# Questions and Answers on a Minibinder for a DUF6547 Family Protein

The target is a DUF6547 family protein from Eubacteriales.

Target sequence: MEELNMDKATEMYKEIIDELANMSKDCADARGVKKGKLPGTDAEQMGMNDILKKLNDTERDILAELIIDVYHSGIYDTLEKLEWLRCCKNMELTVEGEKLPLDKYEGIPNDYIGRRSDWEWPEED

Starting binder sequence: SIEKDLANLKLMAEKSLVFAEKAEERGDPDDLKVLEEKKGKAAKKIERMGFKSEVLRRLVAIVEEEKKEEKIDYIKEFKELLEVLS

Modelled complex:
């Protein structure tokens, strides 16, 4: 039971990092920018759509890449804050009663950027 | 692979440099604790890769400089690390 719980906590942590890394590579706003239409109907969204209509396909692709970069940066900065809390305030993260091993690898934000960019989890043995 | 680990170390160093620059602006002493941890993670990763090369010797020298200085200049150290990794 104890070894199974440790394995489950590690697998939960790795799955969370992997899911965040995968999630960071695309977002609804970037897809909307590529298509030239964001889904909102408020004044700000409609104004953005007016601008997008004036851009060519190449310009919209570049803007979508910037949106993805900003999205990724928001995720990274959030994880960096959690790392700060772990380091400076002894923050712990528990999921379904399992304390996640936040310091087992390169650290929360570093594990995320590694997984986003082809770094592989170290072998267990 | 070693190539992927080196690329990851470079990304870690780049993010650490950005953090160090922000920490200098904030002036929060707790940020120094985070910077020391980031440096330690980089050093541990270098050791795990098992380099006995010129790169490792230069990286070890960067890490060991902390004991020779009264105040650690983290921006300088991460810039030097990135220079070696480039």

The structures and binding effects described here are all computed predictions; none has been measured.

## Helix 2 beside Trp84

What is the expected binding outcome of D30E relative to the running best, which is still the starting design? Likely comparable, so Asp30 stays. This binder residue sits on helix 2, where it packs against the target's Trp84 and Cys88 and forms a salt bridge with Lys89. Glu30 keeps the Trp84 contact and the salt bridge but loses Cys88. Both side chains are acidic, which probably explains why so little changes.

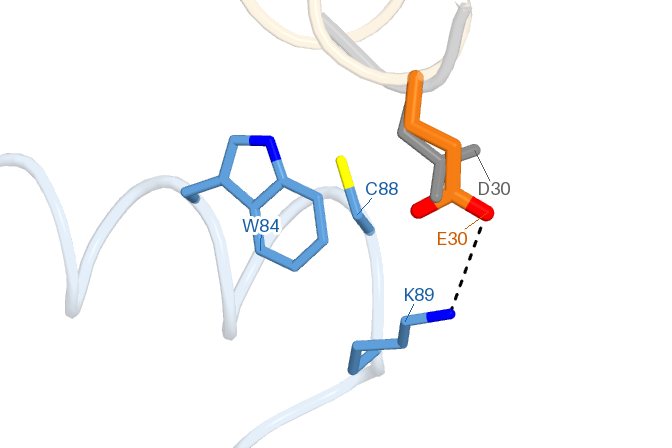
Close-up of D30E on the binder, with the old side chain gray, the new one orange and the target's Trp84, Cys88 and Lys89 in blue. These views use one predicted model apiece and draw its polar contacts as dashes; the description keeps to bonds found in a majority of the models.

## Helix 1 facing Tyr76, Asn110 and Trp119

Does N8H turn this into a better or a worse binder? A much better one, by prediction, and His8 is carried forward. Asn8, on helix 1 of the binder, only packs against the target's Trp119. His8 keeps that contact, adds Glu106 and Gly114, and hydrogen-bonds to the backbone of Asn110. A likely reason is that histidine is both aromatic and polar, so one side chain can pack and hydrogen-bond at once.

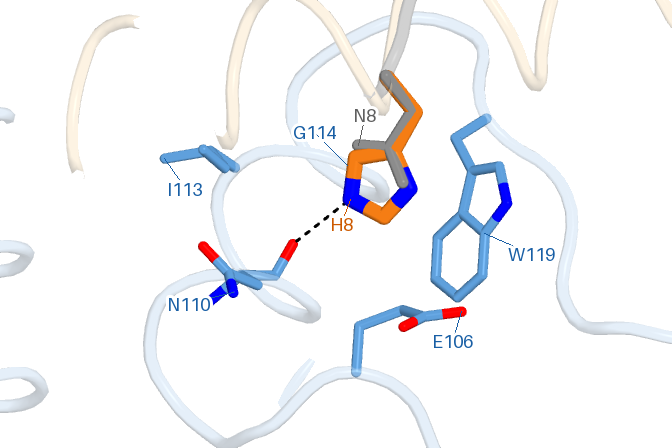
Close-up of N8H, with the target's Glu106, Asn110, Ile113, Gly114 and Trp119.

Is K15Y a gain, a loss or neutral for binding? Neutral, the model predicts, and Lys15 stays. In the running best, the lysine lies against the target's Tyr76. Tyr15 keeps that contact, adds packing on Ile113 and gains a hydrogen bond to His72. The contacts look richer, yet they don't explain why the predicted binding fails to rise with them.

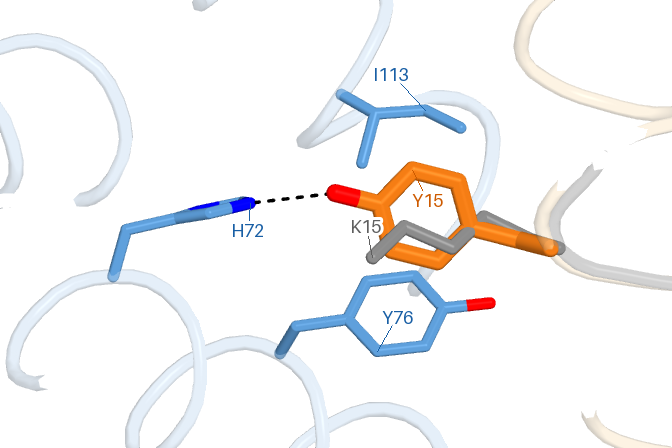
Close-up of K15Y, with the target's His72, Tyr76 and Ile113.

## The two helices around Glu106

Do K15E, D30E, K41E and K45Q together make the binder stickier to the target? No, far less sticky by prediction, and none is kept. Lys41 had paired with the target's Asp103, hydrogen-bonded to the backbone of Asp103 and Tyr105, and packed on Glu106, which Lys45 also touched. With all four mutations, the model no longer settles on a trustworthy placement. K41E puts a negative charge where the target is already negative, a plausible cause of repulsion, though the variant can't separate the four effects. D30E alone was predicted neutral.

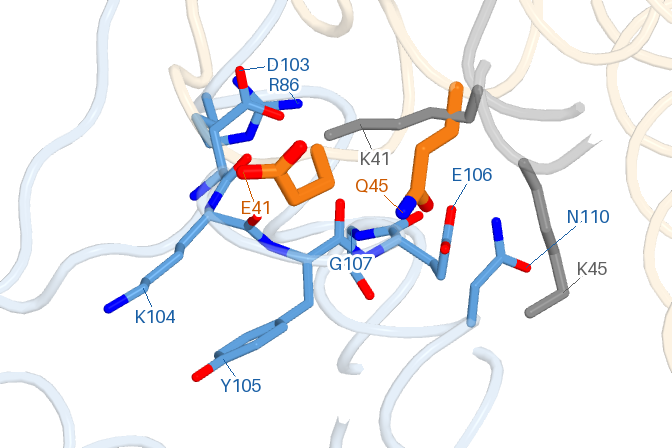
Close-up of K41E and K45Q, laid onto the earlier design's pose, near the target's Arg86, Asp103, Lys104, Tyr105, Glu106, Gly107 and Asn110.

What outcome is expected when K4R, K15V, E37Q and K41H are combined? Likely impaired relative to the running best, so all four are dropped. Arg4 still pairs with the target's Glu120 and adds Asp118, while Val15 still packs on Tyr76 and gains Ile113. Gln37 gives up a salt bridge with Arg86, though it also removes a negative charge from near Glu83 and Asp103. His41 hydrogen-bonds to Asp103 but loses the lysine's salt bridge there. That weaker charge pairing may contribute, but no single mutation can be blamed.

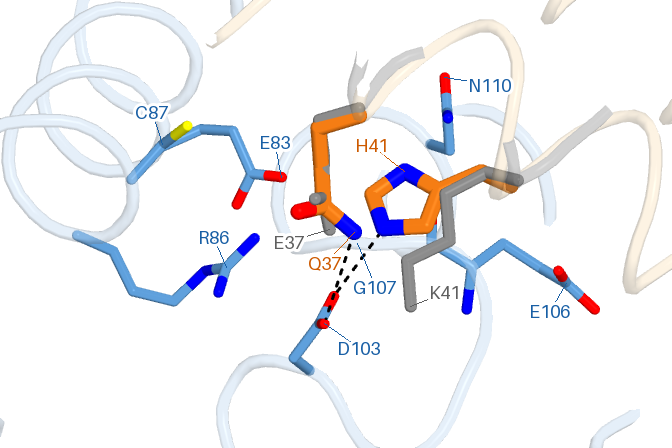
Close-up of K41H and E37Q, with the target's Glu83, Arg86, Cys87, Asp103, Glu106, Gly107 and Asn110.

Is the binder better or worse with H8W, M12P, F19N and K45N? Much worse, the prediction says, and the running best stands. His8 and Met12 had both packed on the target's Glu106, with Met12 also reaching Asn110, while Phe19 lay against Glu80. None of these contacts can be relied on now, because the predicted complex has no dependable arrangement. Proline generally disrupts a helix, so M12P is a reasonable suspect, but the other three changes came with it.

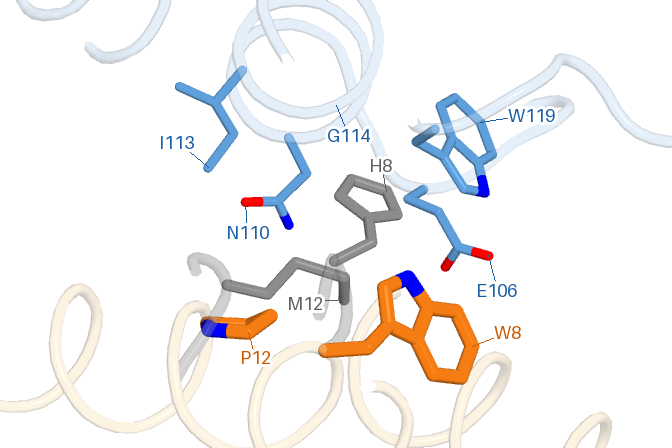
Close-up of H8W and M12P, laid onto the earlier design's pose, near the target's Glu106, Asn110, Ile113, Gly114 and Trp119.

## From the Trp84 edge to the Glu120 end

Would the variant carrying K4D, D28Q, D30E and K33E be labelled gain, loss or neutral? A large loss, by prediction, and nothing is carried forward. Lys4 had packed on the target's Asp118 and formed a salt bridge with Glu120; Lys33 had packed on Cys88, and Asp28 had only grazed Trp84. The model finds no convincing bound arrangement for the new combination. K4D sets an acid opposite two acids, so repulsion is a likely contributor, though the variant doesn't isolate it.

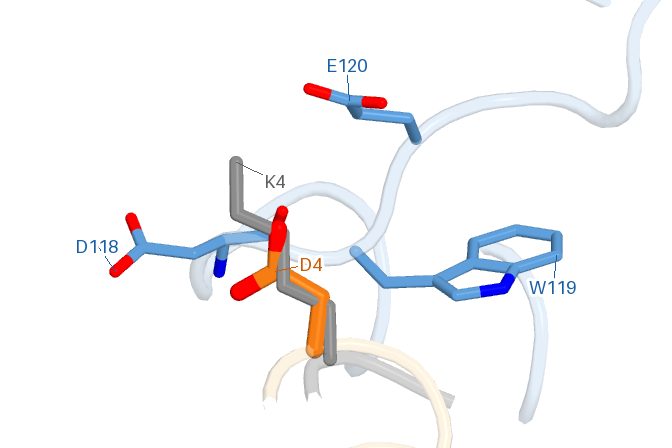
Close-up of K4D, laid onto the earlier design's pose, near the target's Asp118, Trp119 and Glu120.

Do K4Y, K41R, K45H and R48K make this binder stickier? No, less sticky by prediction, and the mutations are set aside. Tyr4 keeps Asp118 but loses the salt bridge with the target's Glu120. Arg41 pairs with Glu83 instead of Asp103 and comes close to Arg86, which is also positive. His45 still packs on Glu106, and Lys48 keeps its salt bridge there. New contacts from the binder's Phe19, Asp30 and Val34 evidently don't compensate. The altered charge pairing at positions 4 and 41 may matter, but their shares are unknown.

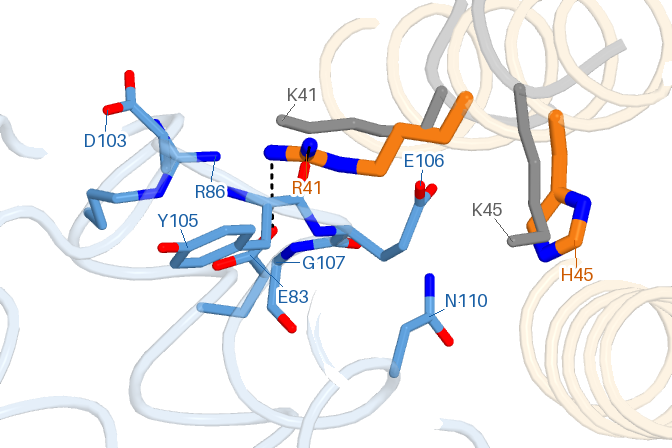
Close-up of K41R and K45H, with the target's Glu83, Arg86, Asp103, Tyr105, Glu106, Gly107 and Asn110.

What should be expected of I2L, M12R, K15Y and D28N? Likely impaired binding relative to the running best, which remains unchanged. Arg12 keeps the methionine's packing on the target's Glu106 and Asn110 and even adds a salt bridge with Glu106. Tyr15 again gains His72 and Ile113. Position 2 has no steady target contact before or after, and position 28 still only brushes Trp84. The contacts don't explain the decline. K15Y alone was predicted neutral, so suspicion falls more on its companions.

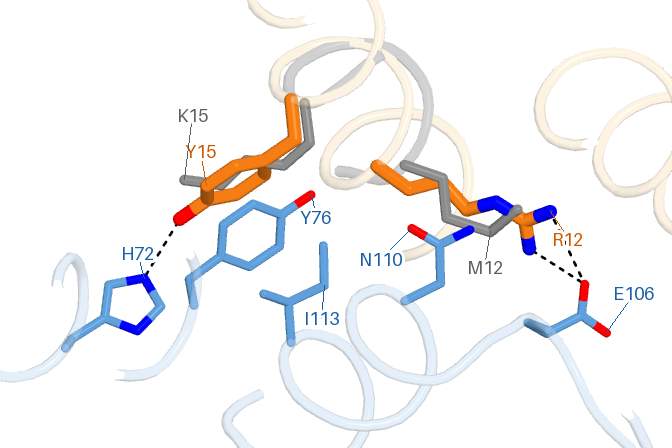
Close-up of M12R and K15Y, with the target's His72, Tyr76, Glu106, Asn110 and Ile113.

## Position 37 and its surroundings

Do D5E, K15Y, E37Y and the binder's own E80R add up to a better or a worse binder? A better one, according to the prediction, and all four are carried forward. Glu37 had paired with the target's Arg86 but sat near the like charges of Glu83 and Asp103. Tyr37 packs on all three and on Cys87, with hydrogen bonds to Arg86 and Asp103. Glu5 keeps the hydrogen bond to Trp119, Tyr15 adds His72 and Ile113, and binder position 80 touches nothing on the target. Relief from like charges at position 37 may help, but the gain belongs to the group.

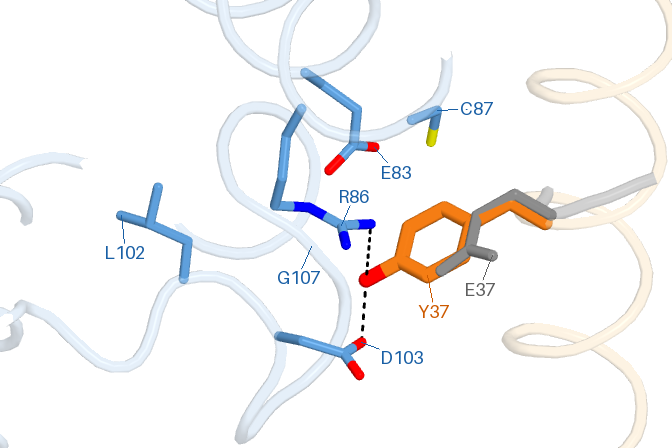
Close-up of E37Y, with the target's Glu83, Arg86, Cys87, Leu102, Asp103 and Gly107.

Is E5D, which restores the original residue, a gain, a loss or neutral? Neutral by prediction, so Glu5 stays. Either acid hydrogen-bonds to the target's Trp119. The two differ only slightly in length, and the shared contact probably accounts for the similar result.

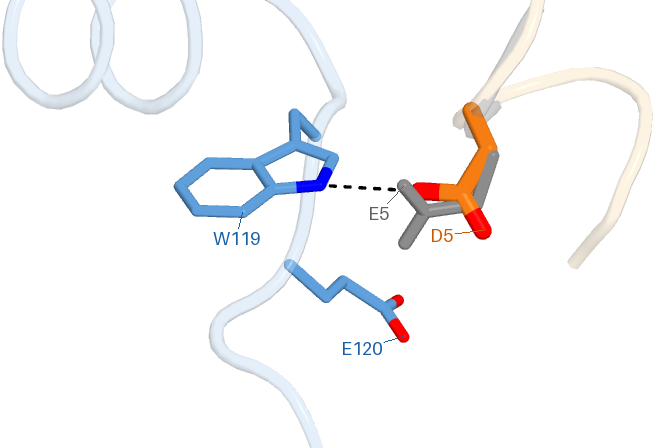
Close-up of E5D, with the target's Trp119 and Glu120.

Does Y37M make the binder stickier to the target? No, about equally sticky in the prediction, and Tyr37 remains. Met37 still packs on the target's Glu83 and Cys87, but loses Arg86, Asp103 and both hydrogen bonds; the binder's Val34 also lets go of Cys87. Those extra tyrosine contacts therefore don't seem decisive. Neither side chain carries a negative charge toward Glu83 and Asp103, which may be why they score alike.

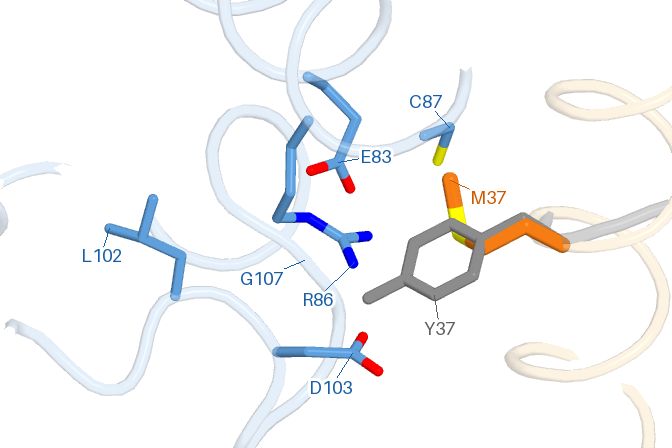
Close-up of Y37M, with the target's Glu83, Arg86, Cys87, Leu102, Asp103 and Gly107.

## The packing face of helix 1

What is the expected outcome of M12V? Likely comparable to the running best, and Met12 is retained. The shorter valine still packs on the target's Asn110 but no longer on Glu106. Nearby, His8 loses a hydrogen bond to Trp119, Leu11 its packing on Ile113, and Lys45 its salt bridge with Glu106. The contact list alone would suggest a loss, so it doesn't explain the result.

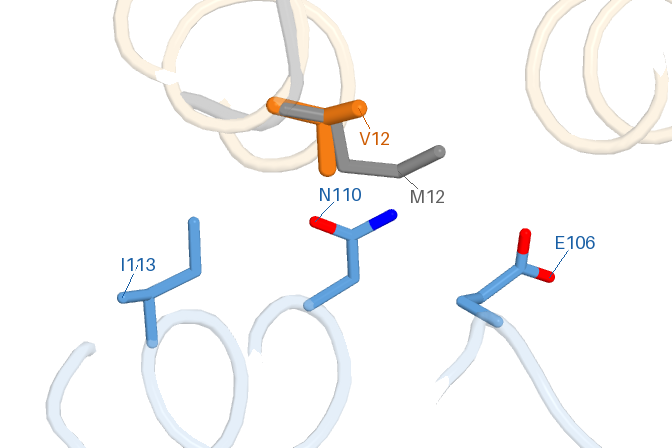
Close-up of M12V, with the target's Glu106, Asn110 and Ile113.

Does F19Y give a better or a worse binder? Neither; the prediction is comparable, and Phe19 stays. Both aromatic rings pack on the target's Glu80, and Tyr37 picks up a contact with Gly107. The similar size and shape of the two side chains probably explain the small effect.

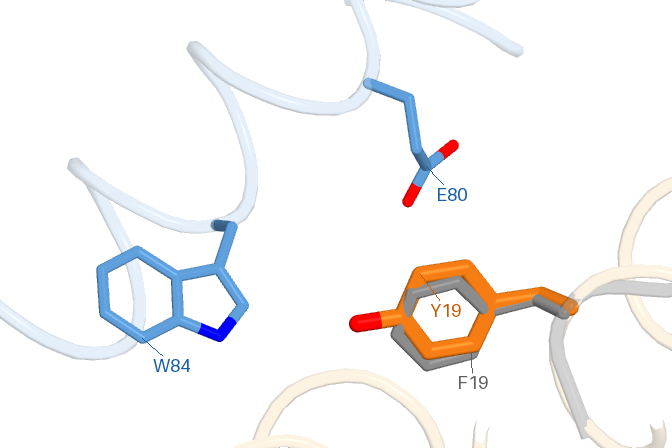
Close-up of F19Y, with the target's Glu80 and Trp84.

Is the combination H8I, M12L, D30M and Y37W a gain, a loss or neutral? A large loss, the model predicts, and none is adopted. His8 had hydrogen-bonded to Trp119 and the backbone of Asn110, while Asp30 had packed on Trp84 and Cys88. The variant has no reliably predicted bound form. Isoleucine's side chain cannot hydrogen-bond, so losing His8's polar contacts may be part of the problem, but four changes are entangled here.

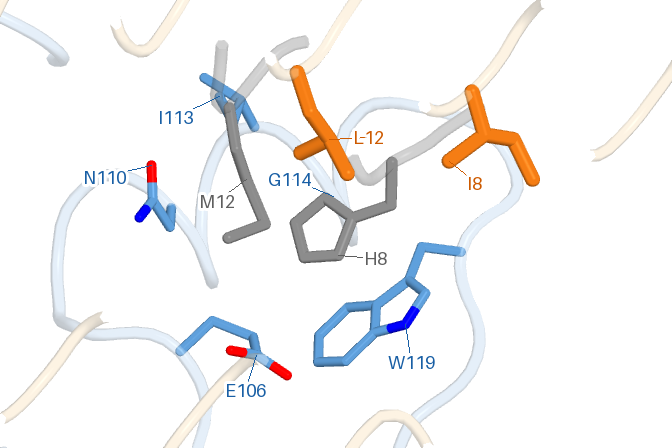
Close-up of H8I and M12L, laid onto the earlier design's pose, near the target's Glu106, Asn110, Ile113, Gly114 and Trp119.

## Helix 3 and the edges of the contact surface

Does L56Q make this binder stickier? Yes, stickier by prediction, and Gln56 is carried forward. Position 56 is on the binder's helix 3 and has no steady contact with the target, either as leucine or as glutamine. The interface contacts therefore offer no explanation for the improvement.

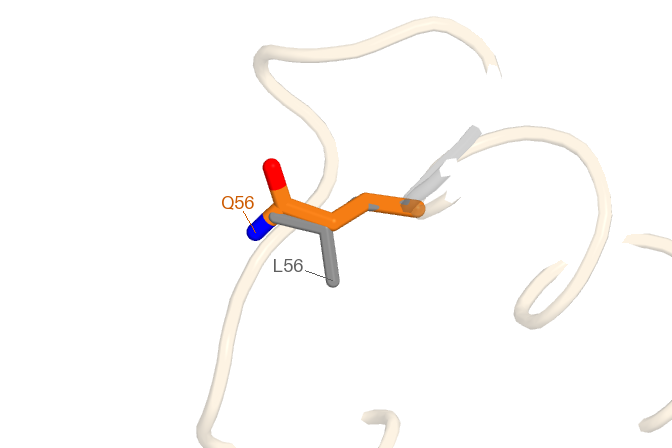
Close-up of L56Q, where no target residue is close enough to be drawn.

What is expected from E5R, H8N, K38N and K45F together? Likely strongly impaired binding, so the running best is kept. Lys38 had formed salt bridges with the target's Glu80 and Glu83, and Lys45 one with Glu106. Asn8 reverses the earlier histidine change, and Arg5 replaces the acid that bonded to Trp119. The model can't place this variant with any assurance. Losing two lysines that face acids is a plausible contributor, alongside the loss of His8.

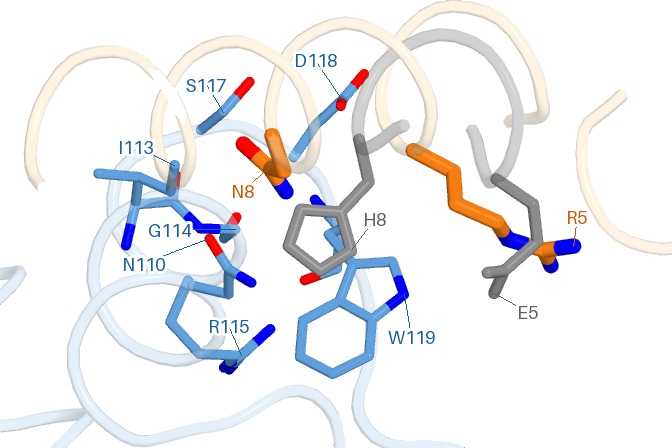
Close-up of H8N and E5R, laid onto the earlier design's pose, near the target's Asn110, Ile113, Gly114, Arg115, Ser117, Asp118 and Trp119.

Does D30N turn this into a better or a worse binder? Neither, the prediction suggests, and Asp30 stays. Asn30 packs on the target's Trp84 and Cys88 just as the aspartate does. Elsewhere, Lys4 gains packing on Glu120 and Val34 loses Cys87. The similar size of the two side chains probably preserves the main contacts, and the charge seems to matter little here.

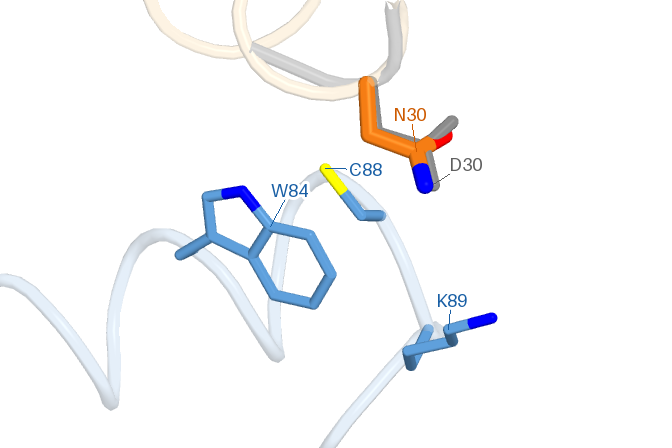
Close-up of D30N, with the target's Trp84, Cys88 and Lys89.

Is K4V a gain, a loss or neutral? Neutral by prediction, and Lys4 is retained. Valine gives up the salt bridge with the target's Glu120 and the contact with Asp118, but packs on Trp119 instead. That nonpolar contact may offset the lost charge pairing.

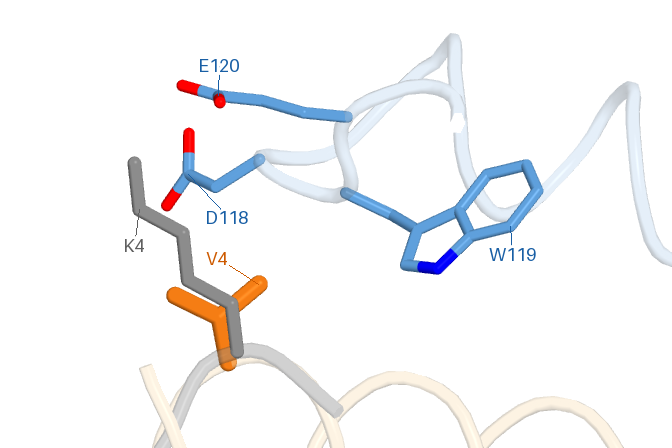
Close-up of K4V, with the target's Asp118, Trp119 and Glu120.

## The overall best design

Which design leads overall? The running best with D5E, N8H, K15Y, E37Y, L56Q and E80R, predicted to bind far better than the start.

Final binder sequence: SIEKELAHLKLMAEYSLVFAEKAEERGDPDDLKVLEYKKGKAAKKIERMGFKSEVQRRLVAIVEEEKKEEKIDYIKEFKRLLEVLS

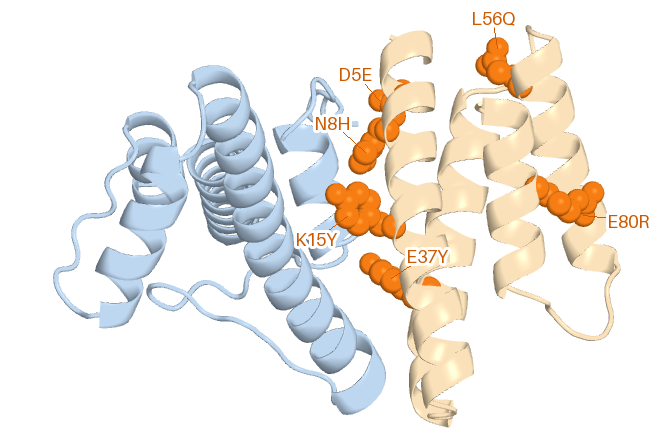
The whole final complex, with the target pale blue, the binder pale orange and the side chains that differ from the start shown as orange spheres.

## What this target wants from a binder

Which positions carry the interface? On helix 1, the predictions most clearly favor histidine at position 8, facing Asn110, Gly114 and Trp119. Asparagine there is predicted much weaker, while tryptophan and isoleucine appeared only in failing combinations. Position 12 wants a nonpolar side chain and tolerates methionine or valine. Position 15 accepts lysine or tyrosine beside Tyr76, and position 19 a phenylalanine or tyrosine ring. At position 5, either acid serves Trp119.

What does helix 2 need? Mostly positive charge facing the target's acids: Lys38 toward Glu80 and Glu83, Lys41 toward Asp103, and Lys45 and Arg48 toward Glu106. Every variant that altered Lys41 was predicted worse, but always with other changes, so its own weight is uncertain. Position 37 works as tyrosine or methionine, and position 30 tolerates aspartate, glutamate or asparagine beside Trp84.

What is best avoided? The predictions advise against placing new acids near Asp103, Glu106, Asp118 and Glu120, and against proline within helix 1, though those warnings come from combined mutations. Lys4 can pair with Glu120, yet valine is predicted to do as well, so that salt bridge looks dispensable. Finally, L56Q shows that a predicted gain can arise away from the interface, for reasons the contacts don't reveal.